# Nanobody design against a Marinilabiliaceae DUF6922 protein

The nanobody (VHH) on this page covers a mostly helical surface of a DUF6922 domain-containing protein from Marinilabiliaceae. Aliphatic and aromatic side chains form a hydrophobic patch there, bordered by lysine and arginine. All structures and binding outcomes are computational estimates, and none has been measured.

Target sequence, possibly one domain of the full protein: MNTEAAKIRPNVSRRAFWDIDYNTIDWENNSQYLIIKVIERGKLQDLFELIKYYGKEKIKKELIGAQKLPQRTFDFARTYFAVNKEDFQCSISRL

Starting nanobody: QVQLQESGGGLVQAGGSLRLSCAASGRAVSDFNVGWFRQAPGKEREFVAAITALGGITKYVDSVKGRFTISRDNSKNTVYLEMNSLKPEDTAVYYCGANDYVVYDSPDPNEYDYWGQGTQVTVSS

The two are predicted to dock like this:
Amino acid sequence: MNTEAAKIRPNVSRRAFWDIDYNTIDWENNSQYLIIKVIERGKLQDLFELIKYYGKEKIKKELIGAQKLPQRTFDFARTYFAVNKEDFQCSISRL
Amino acid sequence: QVQLQESGGGLVQAGGSLRLSCAASGRAVSDFNVGWFRQAPGKEREFVAAITALGGITKYVDSVKGRFTISRDNSKNTVYLEMNSLKPEDTAVYYCGANDYVVYDSPDPNEYDYWGQGTQVTVSS
């Protein structure tokens, strides 16, 4: 067994990260960006791995607190977390 | 692996109604975004409607809005396409396709990994 805590990374496929170096991803310091990437381009199993890693509440807070969201990510978040559009910080939701 | 089987096609008069079924086996249909596509002879497979796995968000091609309704019944492991006010131009083989992506953003058939065998819909004038 490890004598030091091993850094745990989420078991997320490369699919959502076609445009960056997957091996250099900093999952701890880029959570909002990475969550949005997975929602936009990932598989459902990738989302479940993010939920295990970040927790559902952190994912919710990251999405409702974002200054900009792609329309599809906004629609997903509103439905999946059962939140109203007025709960979001972002301005994209209007139109 | 998921296997998909369409049913419910047939011959119907213009203005009539049909309900198509896309029955899933092997895996739960709740794990998938499901889309209906159609293909007339000599034409490419074209998007009709889709329903997302998470949130049940629906999308329709403009030509069927208000006439067709896609729905999901997880207890029967089936996705339905209710087709009302049918027109001769709706005549085609109808296919259901599935993928397991988080959001469904494209009516592109190349985004679907699993397909049924198709069911014929013929609308006579």

Residues are numbered sequentially along each chain, not by an antibody scheme. At the start, the binder's CDR2 rests Leu54 on the target's Leu44, Phe76 and Tyr80. In CDR3, Asp100 through Val103 lie across the target's Arg15, Ile39, Gly42, Lys43, Leu44, Leu47, Arg72 and Phe76.

Each variant is one mutation of the working design, the best binder so far, and is compared with it.

## 1. Ile57 to Lys

Ile57, in CDR2, only grazes the target's Thr79. Per the model, binding after the change to Lys moves neither up nor down, and the working design stays.

The lysine brushes the target's Asp75 instead, while the binder's Val103 loses its packing on the target's Arg72. Position 57 seems too peripheral for the added charge to matter.

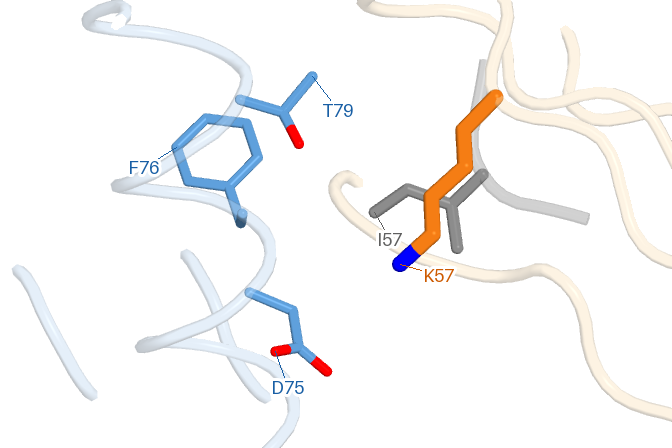
Ile57 to Lys near the target's Asp75, Phe76 and Thr79, with the old side chain gray, the new one orange and target residues blue. These views use one predicted model apiece and draw its polar contacts as dashes; the text follows the consensus of the predictions, so the two can differ.

## 2. Tyr101 to Asp

Tyr101, in CDR3, packs against the target's Arg15 and Lys43. With Asp here, the binder is predicted to hold the target more loosely, so Tyr stays.

The variant has no reliable pose from which to read contacts. An acid might seem a good partner for basic residues, but the ring probably offers their long side chains a surface that short Asp cannot.

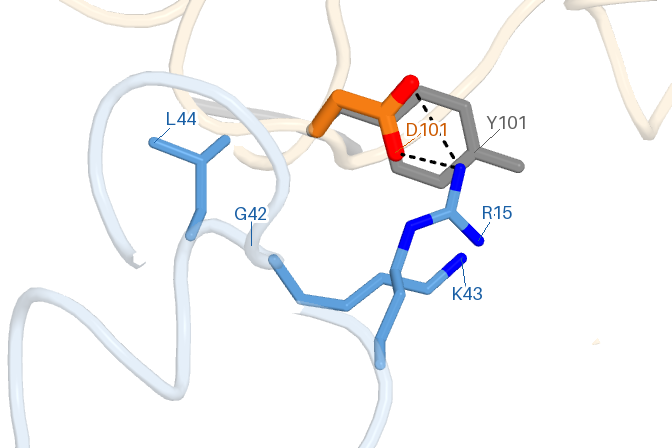
Tyr101 to Asp with the target's Arg15, Gly42, Lys43 and Leu44.

## 3. Val102 to Trp

Val102, in CDR3, sits among the target's Ile39, Lys43, Leu47 and Phe76, and its backbone hydrogen-bonds to that of the target's Gly42. The Trp variant is a far looser predicted binder than the working design and is dropped.

The model cannot place it with confidence. The likely cause is an indole too large for the space that valine fills.

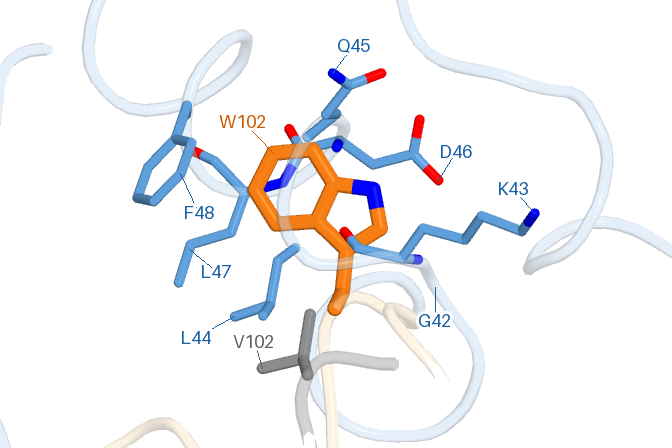
Val102 to Trp, overlaid on the earlier pose, beside target residues Gly42 through Phe48.

## 4. Pro107 to Asp

Pro107, in CDR3, has no consistent contact with the target. With Asp, predicted binding improves, and this variant becomes the working design.

Asp107 makes no lasting contact either, so contacts do not explain the gain. Replacing proline may let the loop settle differently, or the negative charge may suit the basic residues of the site from a distance.

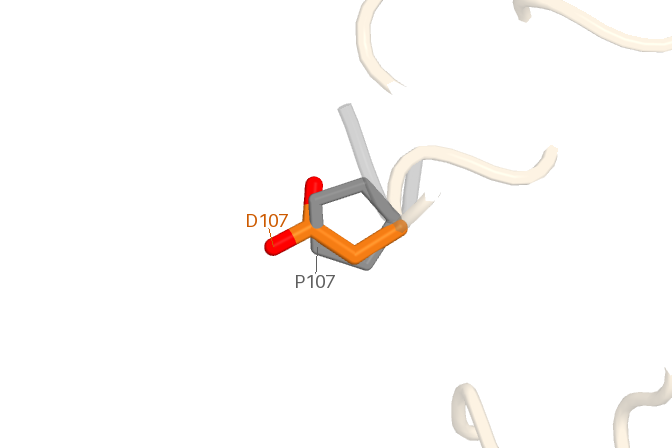
Pro107 to Asp, with the old binder overlaid on the new pose and no target residue near enough to draw.

## 5. Leu54 to Phe

In the working design, Leu54 of CDR2 lies against the target's Leu44, Phe48, Phe76 and Tyr80. Modelled binding moves downward with Phe, and Leu is kept.

The ring retains those partners and also reaches the target's Leu47. Touching more does not mean fitting better: a rigid, flat ring may suit this patch less well than a smaller, branched side chain.

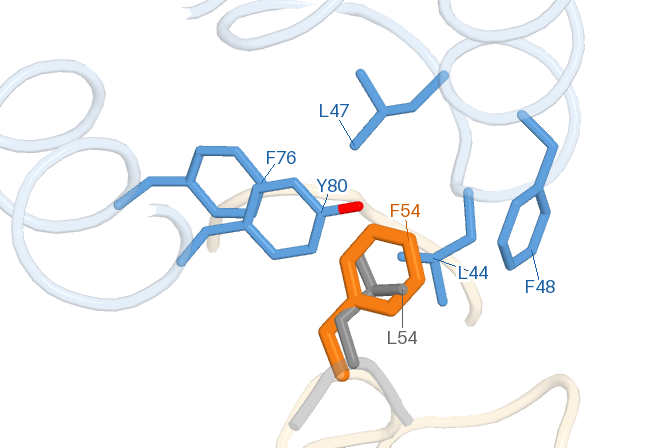
Leu54 to Phe among the target's Leu44, Leu47, Phe48, Phe76 and Tyr80.

## 6. Val102 to Glu

Val102 is nestled against the target's Ile39, Lys43, Leu47 and Phe76. With Glu in its place, the nanobody is expected to bind much more loosely, and the mutation is discarded.

No trustworthy pose emerges. Although the target's Lys43 is close, the surroundings are mostly nonpolar, and burying a carboxylate there is probably costly.

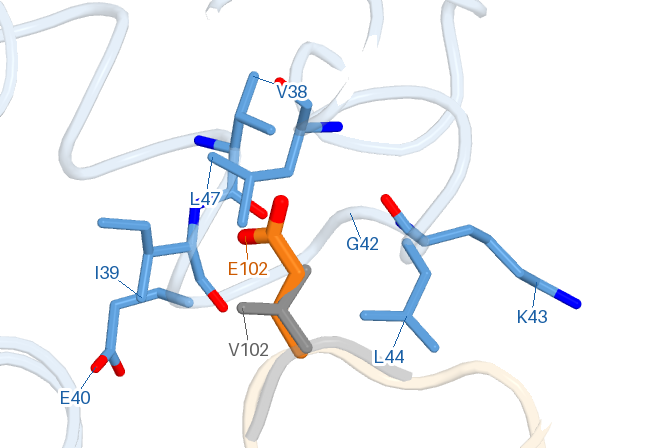
Val102 to Glu, overlaid on the earlier pose, with the target's Val38, Ile39, Glu40, Gly42, Lys43, Leu44 and Leu47.

## 7. Asp105 to Ser

Asp105, in CDR3, forms a salt bridge with the target's Arg72. The Ser variant is computed to bind about as tightly as the working design, which keeps Asp.

Serine makes only glancing contact with the arginine. The bridge apparently contributes little, perhaps because water competes for it or because the binder's Glu111 can also pair with that arginine.

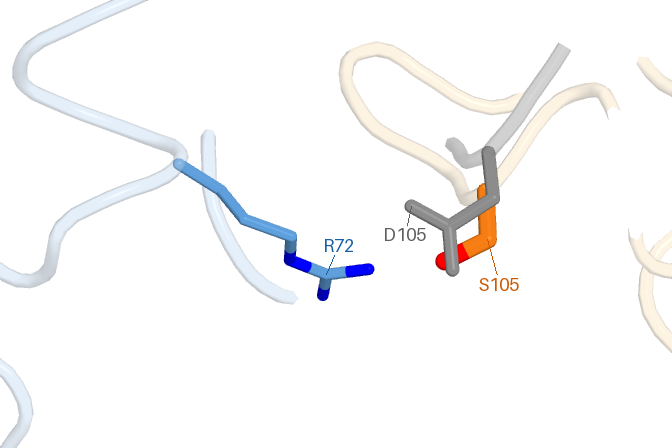
Asp105 to Ser beside the target's Arg72.

## 8. Tyr104 to His

Tyr104, in CDR3, lightly touches the target's Arg72. With His, predicted binding holds steady, and the working design is unchanged.

Histidine touches the arginine just as lightly. Trading one polar ring for another seems to matter little at this edge of the interface.

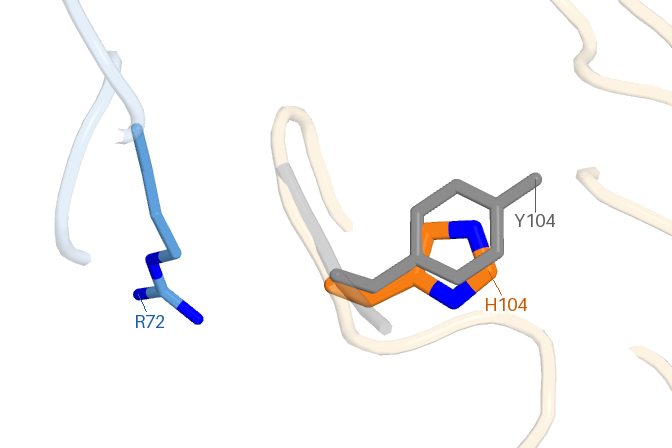
Tyr104 to His beside the target's Arg72.

## 9. Asp100 to Trp

In the working design, Asp100 of CDR3 packs against the target's Lys43 and forms a salt bridge with it, while its backbone hydrogen-bonds to that of the target's Leu44. Per the model, binding falls sharply with Trp, so Asp remains.

Only the backbone bond survives. Losing the charge pair is a likely cause, and the bulk of the indole may add to the cost.

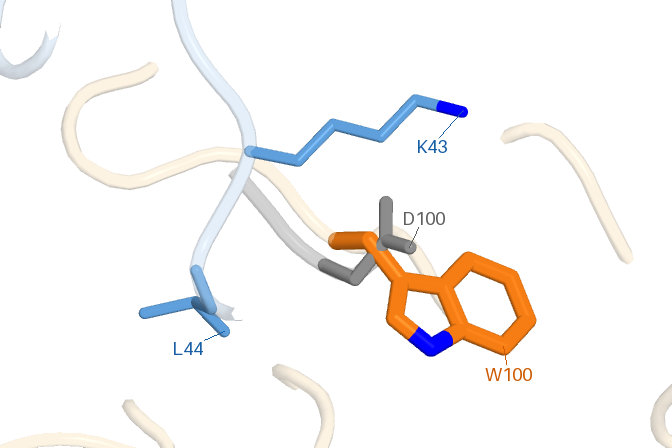
Asp100 to Trp with the target's Lys43 and Leu44.

## 10. Asp100 to Gln

Here the same aspartate, paired with the target's Lys43, gives way to a neutral amide. The Gln variant is predicted to bind more loosely and is set aside.

The backbone bond to the target's Leu44 persists, but both packing and salt bridge with the lysine disappear. Polarity alone does not appear to replace the charge.

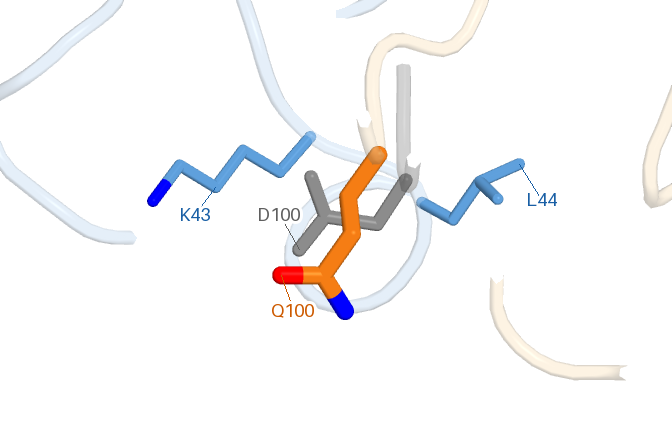
Asp100 to Gln with the target's Lys43 and Leu44.

## 11. Asp100 to Thr

Threonine is close in size to the aspartate that faces the target's Lys43, but is uncharged. The result is a looser modelled binder than the working design, and Asp is retained.

Again only the backbone bond to the target's Leu44 is left. Since even a small residue falls short, crowding is unlikely to be the whole explanation at this position.

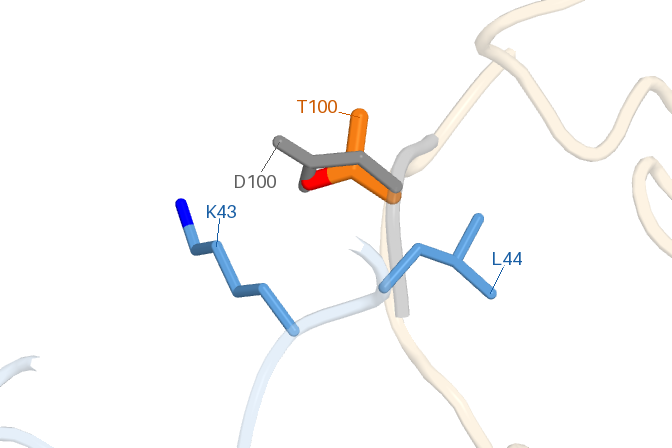
Asp100 to Thr with the target's Lys43 and Leu44.

## 12. Asp100 to Tyr

This mutation puts a phenol where Asp100 meets the target's Lys43. Predicted binding deteriorates greatly, and the variant is not carried forward.

Tyr keeps the backbone bond to the target's Leu44 and loses the lysine. Every replacement tried here gives up the salt bridge, and the aromatics fare worst, which suggests that both charge and compactness matter.

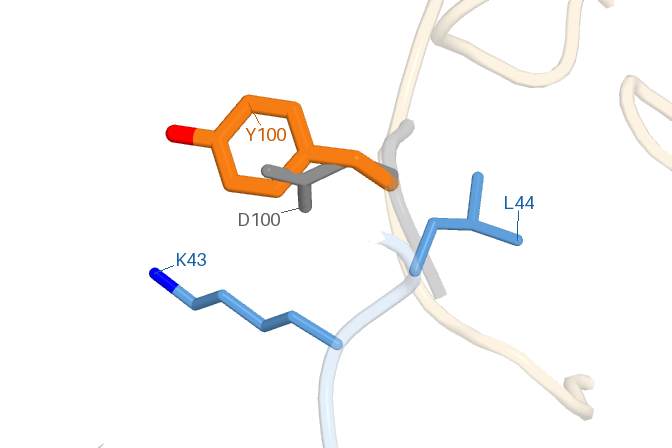
Asp100 to Tyr with the target's Lys43 and Leu44.

## 13. Asn33 to Tyr

Asn33, in CDR1, just brushes the target's Leu44. Computed binding moves steeply downward with Tyr, so Asn stays.

Tyr33 finds no stable contact, and other binder residues change partners. Leu54 leaves the target's Phe48, Ile57 leaves the target's Thr79, and Tyr104 now packs on the target's Arg41. The large ring may displace neighboring loops or tilt the binder.

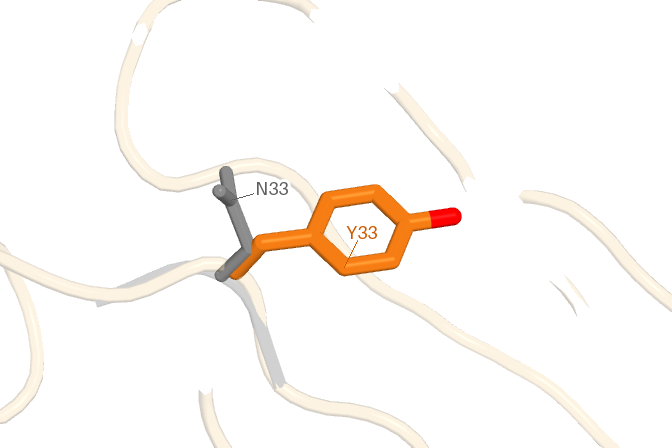
Asn33 to Tyr, with the old binder overlaid on the new pose and no target residue near enough to draw.

## 14. Val102 to Tyr

Val102 occupies the space between the target's Ile39, Lys43, Leu47 and Phe76. With Tyr, the binder is predicted to hold the target far more loosely, and Val is kept.

As with Trp and Glu, the pose is uncertain. All of these are longer and more polar than valine, consistent with a tight, nonpolar pocket.

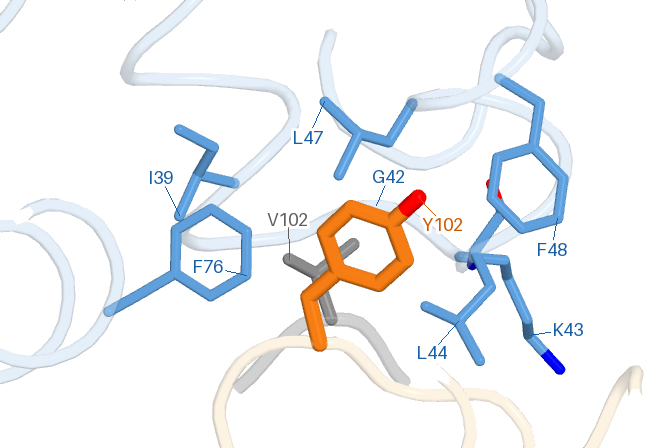
Val102 to Tyr, overlaid on the earlier pose, with the target's Ile39, Gly42, Lys43, Leu44, Leu47, Phe48 and Phe76.

## 15. Tyr104 to Phe

This mutation removes the hydroxyl from Tyr104, which skims the target's Arg72. The resulting binder is tighter in the model and becomes the working design, with Asp107 retained.

Phe104 skims the arginine in the same way, so the contacts give no clear reason. Given that His made no difference, a fully nonpolar ring may sit better here or better support the loop.

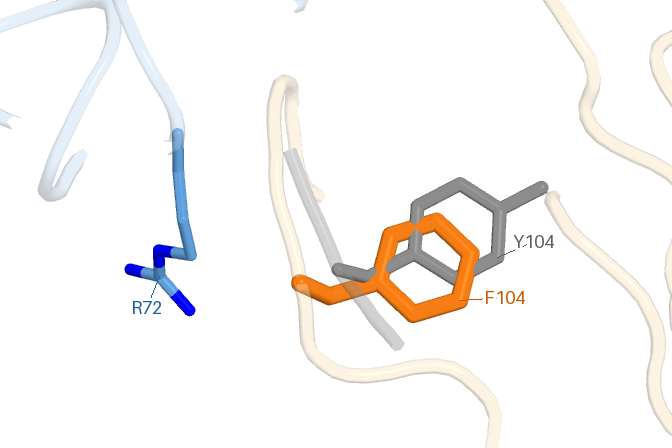
Tyr104 to Phe beside the target's Arg72.

## 16. Phe104 to Arg

The new Phe104 has only its faint contact with the target's Arg72. With Arg, predicted binding deteriorates, and Phe stays.

Arg104 hydrogen-bonds to the backbone of the target's Glu40, and the binder's Tyr101 gains packing on the target's Lys43. However, the new positive charge lies close to the target's Arg72, and repulsion plausibly outweighs these additions.

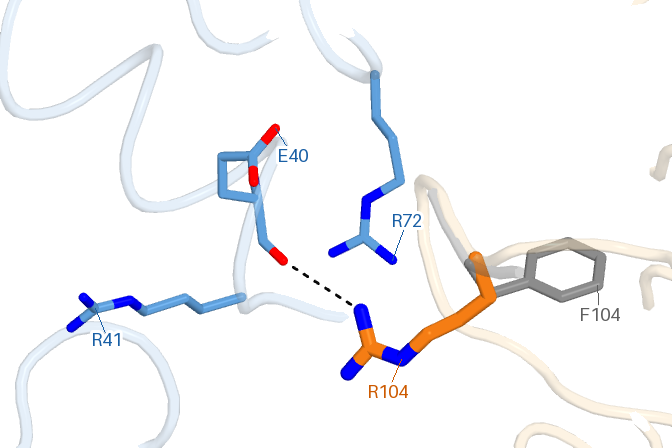
Phe104 to Arg with the target's Glu40, Arg41 and Arg72.

## 17. Glu111 to Tyr

Glu111, in CDR3, forms a salt bridge with the target's Arg72. Per the model, binding drops a long way with Tyr, and Glu is retained.

Tyrosine still hydrogen-bonds to the arginine, but a neutral partner seems a poor substitute, and its bulk may also interfere. The contrast with Asp105 to Ser suggests that salt bridges to the same residue can differ greatly in value.

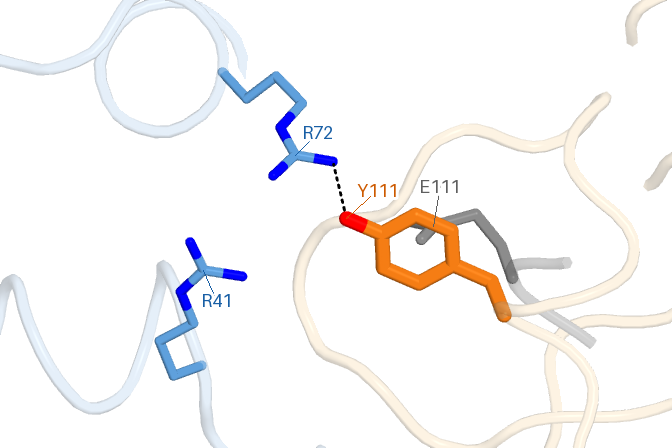
Glu111 to Tyr with the target's Arg41 and Arg72.

## 18. Gly55 to Leu

Gly55, in CDR2, makes no persistent contact with the target. The Leu variant is expected to bind more tightly and becomes the working design.

Leu55 packs against the target's Thr79 and Tyr80. It likely extends the hydrophobic contact of the binder's Leu54 onto helical surface that glycine leaves uncovered.

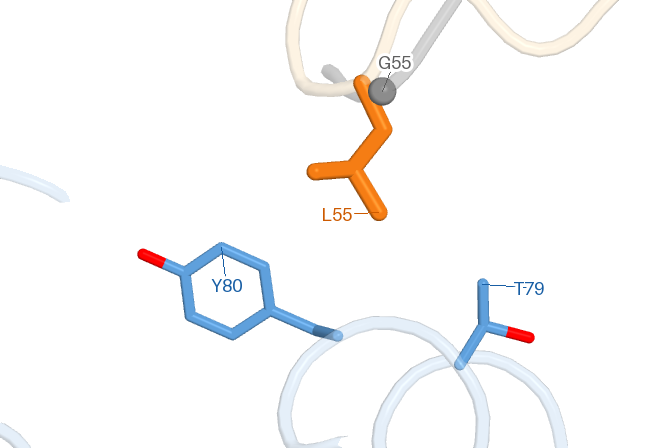
Gly55 to Leu with the target's Thr79 and Tyr80.

## The resulting design

The best design overall combines Gly55 to Leu, Tyr104 to Phe and Pro107 to Asp. Its predicted binding is far better than that of the starting nanobody, and its interface is modelled with confidence.

Final sequence: QVQLQESGGGLVQAGGSLRLSCAASGRAVSDFNVGWFRQAPGKEREFVAAITALLGITKYVDSVKGRFTISRDNSKNTVYLEMNSLKPEDTAVYYCGANDYVVFDSDDPNEYDYWGQGTQVTVSS

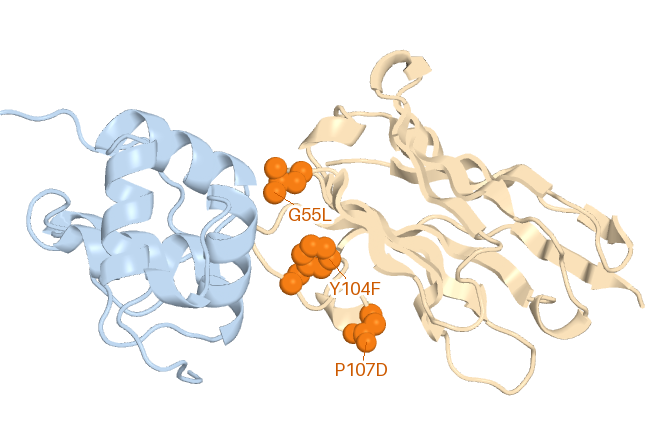
The whole final complex, with the target pale blue, the binder pale orange and side chains that differ from the start as orange spheres.

## What the target wants from a binder

The predictions favor compact aliphatic side chains on the hydrophobic patch. The binder's Val102 fits among the target's Ile39, Lys43, Leu47 and Phe76, and the untested Val103 packs on the target's Ile39, Glu40, Arg72 and Phe76. The binder's Leu54 and Leu55 together cover the target's Phe48, Phe76, Thr79 and Tyr80. Backbone hydrogen bonds from binder positions 100 and 102 to the target's Leu44 and Gly42, respectively, appear to hold CDR3 in place.

At the basic rim, the model prefers the binder's Asp100 facing the target's Lys43, Glu111 facing the target's Arg72, and Tyr101 packing and hydrogen-bonding with the target's Arg15. It also favors Phe at binder position 104 and Asp at 107, for reasons the contacts leave open. Binder positions 57 and 105 tolerate the mutations tried.

The predictions argue against aromatic rings at binder positions 33, 54, 100, 102 and 111, acids at 101 and 102, loss of the negative charge at 100 or 111, and a positive charge beside the target's Arg72.